# An antibody Fv against tetratricopeptide repeat protein 9B

The starting design was an antibody Fv whose heavy and light chain loops lay across a largely helical surface of tetratricopeptide repeat protein 9B. All structures and binding effects described here were predicted by computation, not measured in a laboratory.

Target sequence: PESREIQKAVEFKAEGNRCYKEKKFREAIGKYHRALLQLKGVQGRAGAGSPEQSPPGPGRRPLSEEQLRLVESTEVECYDSL

Starting design: VH: QVQLQESGPGLVKPSETLSLTCTVSGFSIDPGLWHWVRQAPGKGLEWLGVIFLNVEPEYNTPFTSRLTISVDTSKNQFSLKLSSVTAADTAVYYCARLPSIRDDHWGQGTLVTVSS VL: EIVLTQSPDFQSVTPKEKVTITCRASQSVTTLLHWYQQKPDQSPKLLIKHASRLLSGIPSRFSGSGSGTDFTLTINSLEAEDAATYYCQQFRLFIGTFGQGTKLEIK

This is the structural model for those sequences.
Amino acid sequence: PESREIQKAVEFKAEGNRCYKEKKFREAIGKYHRALLQLKGVQGRAGAGSPEQSPPGPGRRPLSEEQLRLVESTEVECYDSL
Amino acid sequence: QVQLQESGPGLVKPSETLSLTCTVSGFSIDPGLWHWVRQAPGKGLEWLGVIFLNVEPEYNTPFTSRLTISVDTSKNQFSLKLSSVTAADTAVYYCARLPSIRDDHWGQGTLVTVSS
Amino acid sequence: EIVLTQSPDFQSVTPKEKVTITCRASQSVTTLLHWYQQKPDQSPKLLIKHASRLLSGIPSRFSGSGSGTDFTLTINSLEAEDAATYYCQQFRLFIGTFGQGTKLEIK
């Protein structure tokens, strides 16, 4: 159900949290930024193979409501931790 | 402890390139989200763009063809170049660390005047 | 592109009165909306992050609320030093936008 980019964003956020608990704050910031970059790719909704040639939407289904909630909560939590 | 300071020429001729550098002290620029914001005299704040280390910068749409933001981690600096300037580009230019984790950090701002 | 529209553009206010400033986003920004204060010849200063979180050192008369597209900054009992221009700002997914600003003056 989740796209690969959403899954990676969640993983980067979790790694950032671990770094934060270990007081590795510079590394934690880096992980949260990586998570946000993955979410930016999802919002673009680029089709497989040729994202630069297509406007968002064609060739790829819109995110489900559940995926959208996950994207939005992950984004908020990343900025909150930055 | 974190301080940002803009530097560069205060006067630029029309059609030339405006070039500014933000020097960051008290904190490593790598990694981080580093912004340029400007404010024309008597006007509101205008977001220009952001850079995160080795990722392509993001620019406000009107500036995508003229604006370059770059980082030099060895000097703990990030920079702005705005090409083909006109009088409309006269503004106070701020560098900033946004969004804030605990606090925001802004430079003091530097006025750049575009005039013949 | 997310456009932020503030209201009012300008307001002249008596000390100790309650002031309300609104910010409307053209599309949802979730809770990722921030409020800044700027006094003449100074850099902006963050007051509230994430719609409602007051930063340390900011007086408790300031508060924020809202989610999605409609947000409010409230100054519960205006002080003379609150005369300034106030901006809302969003930064969803690395693209930033400021509202046009609301200038408050003291009567």

Binder residues carry the prefix H: (heavy chain) or L: (light chain), and target residues have none. Numbering is sequential along each chain.

On the heavy side, H:D30 formed a salt bridge with R26 and H:E58 with K40. H:L33 and H:F52 rested against H33, while CDR-H3 reached Y79 and L82. On the light side, L:R53 paired with D80, and CDR-L3 covered L36, L37 and Q43.

## CDR-H1 and the light chain loops

The first variant combined H:S28T, H:P31L, L:F91L and L:I95P. H:P31 had rested on R26, L:F91 and L:I95 had grazed Y79 and K40 respectively, and H:S28 had no steady partner. It ranked worse than the start and could not be placed reliably on the target. Removing one proline and adding another may have disturbed the loop shapes.

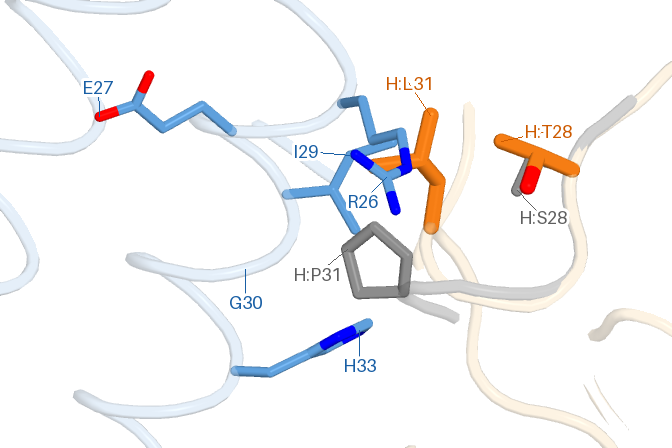
H:P31L and H:S28T, overlaid on the parent's pose near R26 and I29, with old side chains gray, new ones orange and target residues blue. These views use one predicted model apiece and draw its polar contacts as dashes; a bond that most other predictions lack is treated as absent in the text.

L:T30L and L:R92K changed two residues at the edge of E72, while L:L93V shortened a leucine lying against Q43. Computed binding went down. These mutations preserved charge, but the pose was too uncertain to show what had been lost.

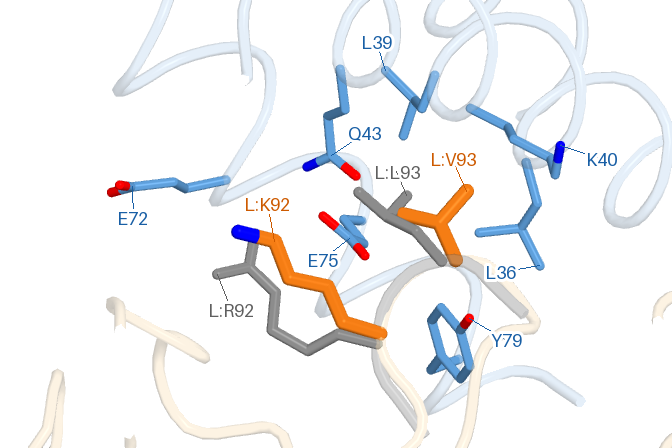
L:L93V and L:R92K near Q43, E72 and E75.

Next came H:S28R, H:I101V, L:L32T and L:F94L. The last three trimmed side chains: H:I101 had met L82, L:L32 had brushed E75 and V76, and L:F94 had covered L36 and L37. The result was a predicted loss. No dependable pose emerged, so reduced hydrophobic burial was only a possible cause.

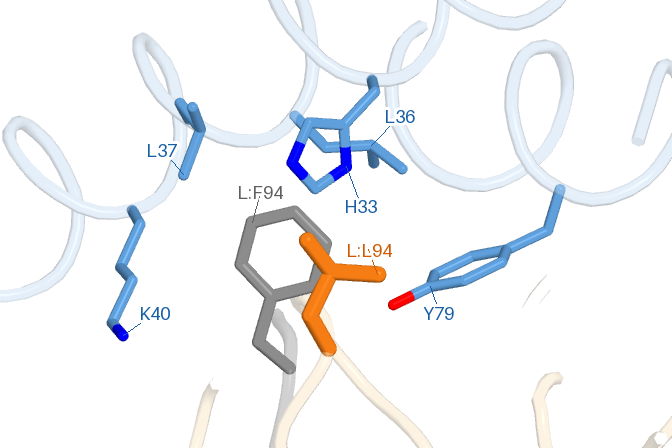
L:F94L beside L36 and L37.

## CDR-H3 and CDR-L3 around Y79 and L82

Another variant carried H:L33H, H:P99L, H:S100I and L:F94W. H:L33 had contacted H33, H:P99 had contacted Y79, and L:F94 had lain on L36 and L37, while H:S100 was unengaged. Predicted affinity stayed about the same, and the start remained the parent. H:H33 gained a hydrogen bond to target H33, H:I100 reached L82, and H:R102 bonded to the D80 backbone. Looser contact with Y79 and lost packing on L37 may have offset those additions.

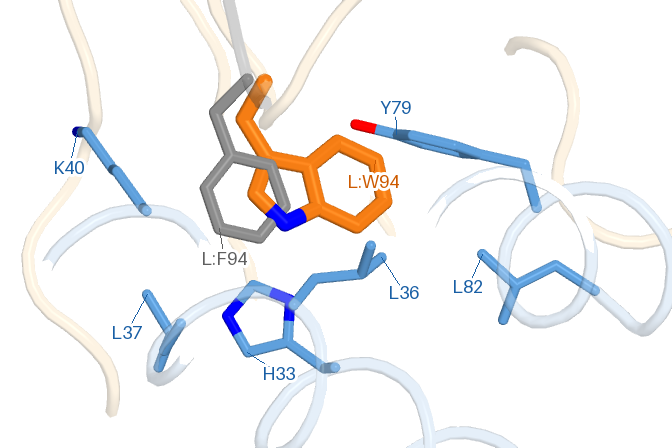
L:F94W among H33, L36, L37 and Y79.

H:S100D put a charge on the unengaged position, while L:F91W and L:R92Y replaced residues that had skimmed Y79 and E72. This variant was expected to be a weaker binder. With its placement uncertain, contacts could not explain why.

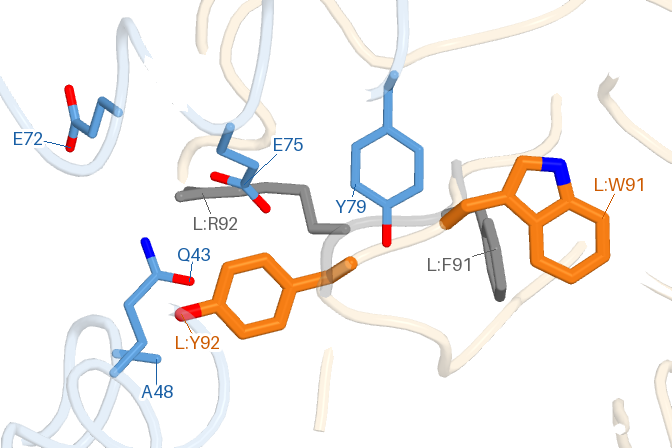
L:R92Y and L:F91W near E72, E75 and Y79.

H:L33E and H:I101R exchanged hydrophobic contacts with H33 and L82 for charged side chains, and H:S100T and L:T31I altered two residues without steady partners. Computed binding went up, making this the new parent. H:E33 both packed against target H33 and hydrogen-bonded to it, L:I31 settled on V76, and H:T100 and H:R101 only grazed L82. A carboxylate suits a histidine and an isoleucine suits a valine, so either pairing could have helped.

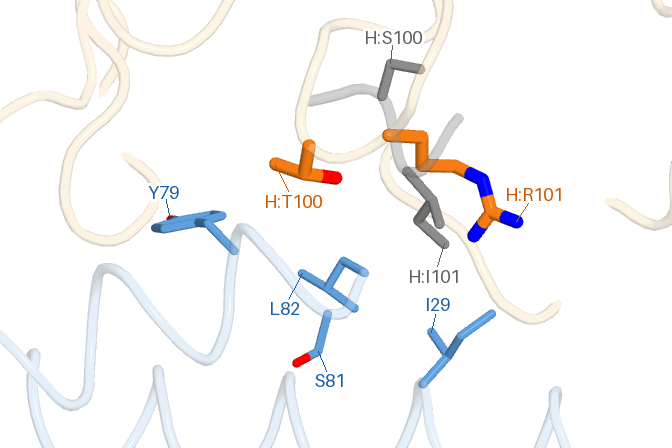
H:I101R and H:S100T near Y79, S81 and L82.

## CDR-H2 at H33 and the light chain at E75

H:G32A and H:L53A changed two neighbours of target H33, which the glycine had brushed and the leucine had pressed against. The variant ranked worse than its parent. Neither alanine held a contact, and H:F52 left L37, although H:R101 closed on L82. Thinner packing along the H33 helix was a plausible cause.

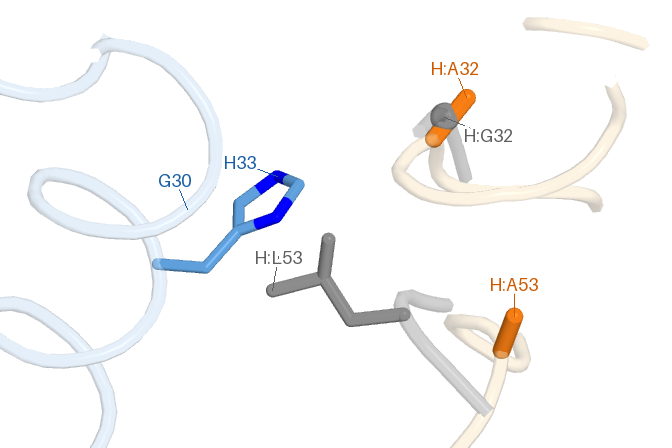
H:L53A and H:G32A beside G30 and H33.

H:F52A, H:R102G and L:L93D followed. H:F52 had covered H33 and L37, and H:R102 had no steady partner. In this parent, L:L93 nestled among L39, K40, Q43 and E75, with backbone hydrogen bonds to E75 and Y79. Predicted affinity decreased sharply, and no reliable pose remained. Stripping two hydrophobic contacts at once may have been too much for this arrangement.

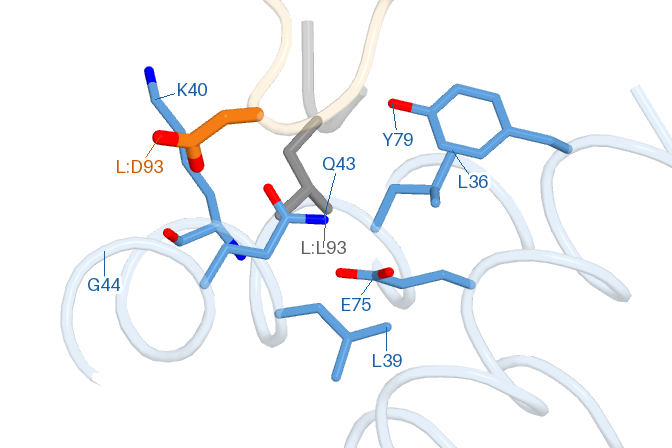
L:L93D among L39, K40, Q43 and E75.

L:L93D was then paired with H:L53A, removing the leucines near E75 and H33. This brought a predicted loss. L:D93 kept contact with K40 but sat close to the like-charged E75, and H:A53 touched nothing steadily. H:F52 again left L37. Repulsion and lost packing probably outweighed a new salt bridge from L:K49 to D80.

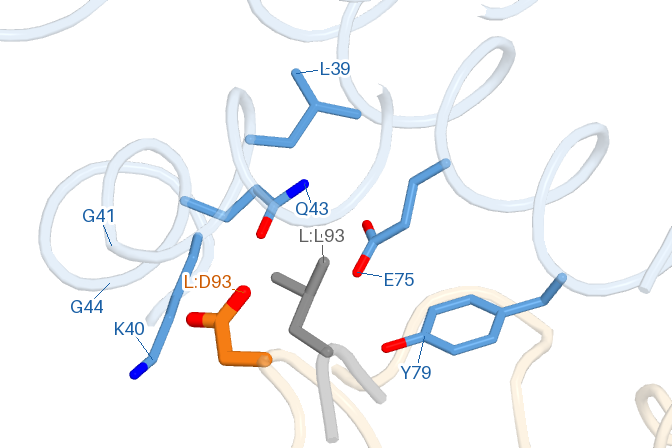
L:L93D near K40, E75 and Y79.

H:F52H made the ring against H33 and L37 more polar, and L:R92N removed an arginine that now formed a salt bridge with E75. The pair ranked far worse. Losing either interaction could have mattered, but the pose was too doubtful to tell.

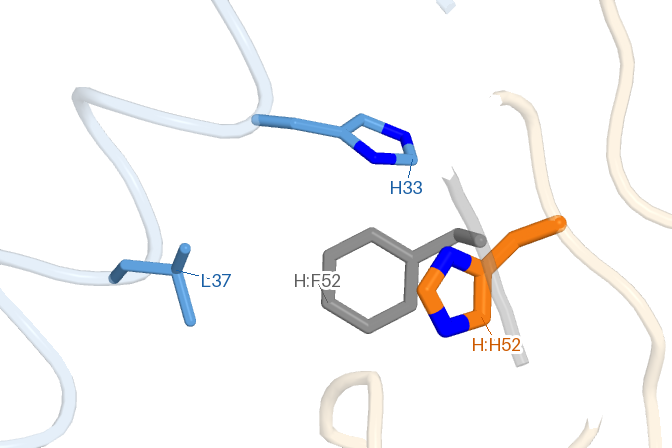
H:F52H beside H33 and L37.

H:S28N and H:R101S altered glancing contacts with R26 and L82. With them, L:L32Y enlarged a leucine set against E75, V76 and Y79, and L:R92T removed the E75 salt bridge. Computed binding fell steeply, leaving no trustworthy pose. Crowding by the tyrosine and the missing charge pair were both possible reasons.

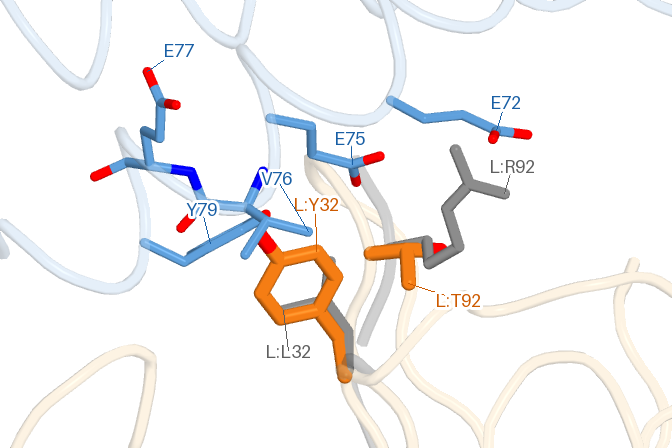
L:L32Y and L:R92T, overlaid on the parent's pose near E75, V76 and Y79.

## The flanks at R26 and V76

The next variant combined H:P31A, H:G32A, H:V55E and L:T30I. H:P31 had lain on R26 and I29, H:G32 and H:V55 had skimmed H33 and L37 respectively, and L:T30 had met E72. Predicted affinity increased, and all four mutations were carried forward. H:E55 formed a salt bridge with R34, and L:I30 spanned E72 and V76. Both alanines grazed I29, while H:F52 traded L37 for I29 and G30. The added charge pair and hydrophobic contact were likely contributors, though neither was tested alone.

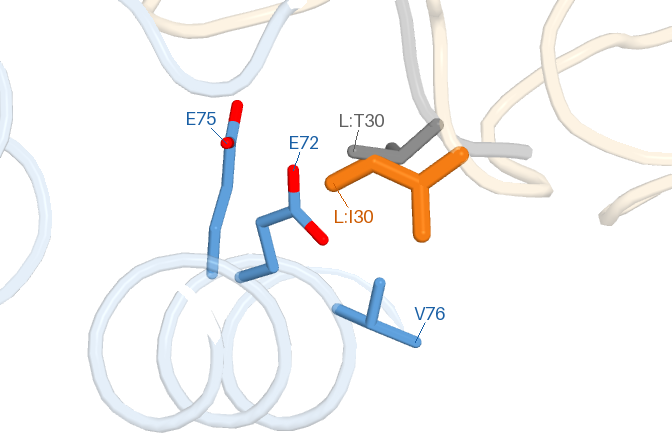
L:T30I beside E72, E75 and V76.

L:I30S shrank that isoleucine on E72 and V76, and L:R53T replaced the arginine paired with D80. A large predicted loss followed. The pose shifted, L:S30 hardly reached E72, and L:T53 had no partner. Heavy chain packing on Y20, R26 and I29 also disappeared, suggesting that the two light chain contacts together had helped orient the Fv.

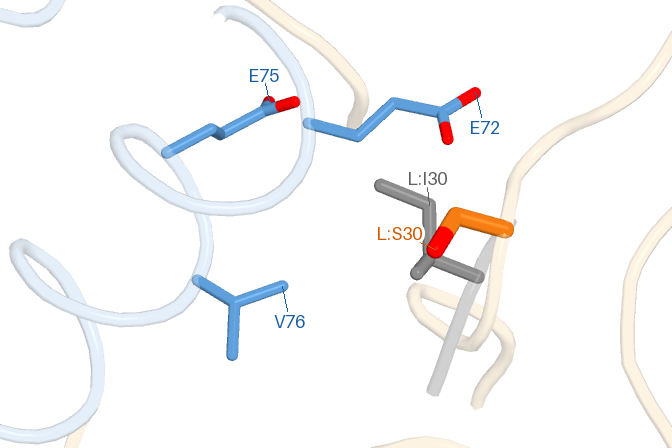
L:I30S near E72 and V76.

H:F52A, H:L53A and H:N54G pared down CDR-H2. H:F52 had covered I29, G30 and H33, but H:L53 by now only brushed R26, and H:N54 had no steady contact. This variant ranked better and became the parent. The small residues touched the target lightly, while H:E55 settled against H33 and H:R102 hydrogen-bonded to Y20. A slimmer loop may have let its neighbours seat more closely. Both alanine mutations had appeared in earlier losses, so their effect probably depended on the surrounding sequence.

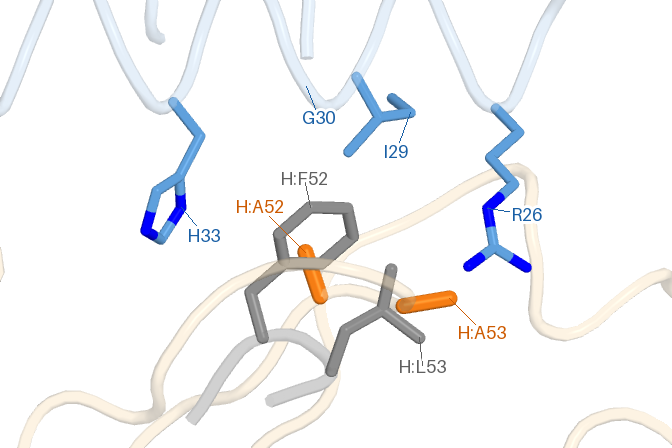
H:F52A and H:L53A near R26, I29, G30 and H33.

## Loop contacts with L82, R26 and E75

H:G54R, H:T100D and L:R92Y came together. The glycine had grazed R26, the threonine had packed against L82 and bonded to its backbone, and the arginine had paired with E75. The variant was expected to be a much weaker binder. In a shifted pose, L:Y92 lay on H33 and Y79, H:D100 made only faint contacts, and H:R54 found no partner. H:D30 lost its salt bridge and H:E33 its hydrogen bond, so the cost seemed to spread across the interface.

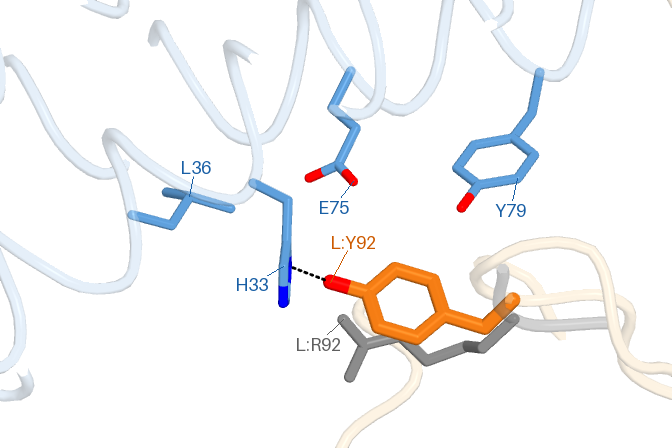
L:R92Y near H33, E75 and Y79, with the parent laid onto the variant's pose.

H:D30Q neutralized the aspartate paired with R26, and H:T100K replaced the threonine on L82. Alongside them, H:A53Y and L:I95T changed faint contacts with R26 and K40. Computed binding went down. H:Q30 hydrogen-bonded to R26, H:Y53 leaned on it, H:K100 lay along Y79 and L82, and L:T95 was unengaged. The added packing apparently did not repay the lost salt bridge and the lost hydrogen bonds to L82 and Y20.

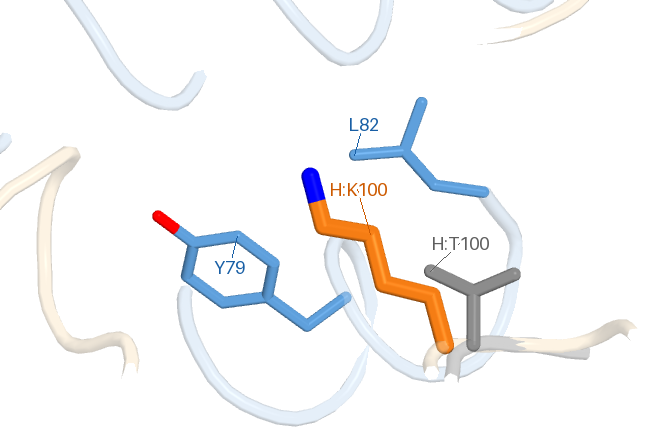
H:T100K beside Y79 and L82.

L:I30S and L:L93D replaced the isoleucine on E72 and V76 and the leucine among L39, K40, Q43 and E75. The outcome was a predicted gain, and both were kept. The pose shifted, and L:D93 formed a salt bridge with R45 while retaining K40 and the backbone bond to Y79. L:S30 only skimmed E72, but CDR-H1 gained contacts with Y20 and F25. Heavy chain salt bridges to R34 and K40 were lost, as was the bond to the L82 backbone. Each mutation had featured in earlier losses; here the new pose may have suited the aspartate by offering it a positive partner.

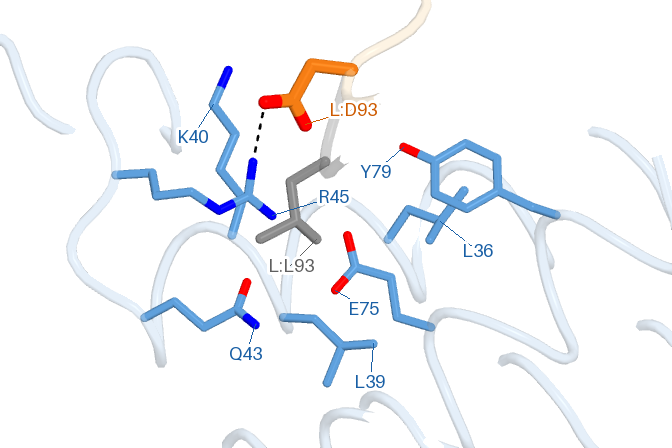
L:L93D among K40, R45, E75 and Y79.

## The whole interface

That last variant was the best design overall, and it ranked far better than the start.

Final design: VH: QVQLQESGPGLVKPSETLSLTCTVSGFSIDAAEWHWVRQAPGKGLEWLGVIAAGEEPEYNTPFTSRLTISVDTSKNQFSLKLSSVTAADTAVYYCARLPTRRDDHWGQGTLVTVSS VL: EIVLTQSPDFQSVTPKEKVTITCRASQSVSILLHWYQQKPDQSPKLLIKHASRLLSGIPSRFSGSGSGTDFTLTINSLEAEDAATYYCQQFRDFIGTFGQGTKLEIK

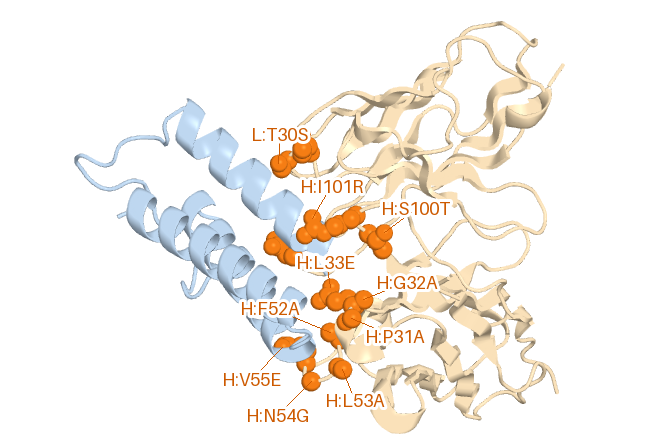
The final complex, with the target pale blue, the binder pale orange and side chains that differ from the start as orange spheres.

The predictions favored a hydrophobic centre surrounded by matched charges. In the confidently modelled final interface, L:L32, L:F91 and L:F94 gathered around Y79, with L:F94 also reaching H33, L36 and L82, and L:I31 covered V76. Aliphatic or aromatic side chains suited these positions.

Around that centre, the favored design placed acids at H:30 for R26, H:33 for target H33, and L:93 for R45. It answered the acidic helix with L:R92 at E75, L:K49 and L:H50 at D80, and H:R101 at D80 and S81. Small residues at H:31 and H:52 to H:54 suited the surface from Y20 to I29.

The predictions argued against replacing L:R92, changing L:L32 or L:F91, and putting a charge at H:100. Every such variant ranked worse, although each carried other mutations too. They also suggested avoiding an acid at L:93 when it faced E75, and favored one only in a pose where it could reach R45.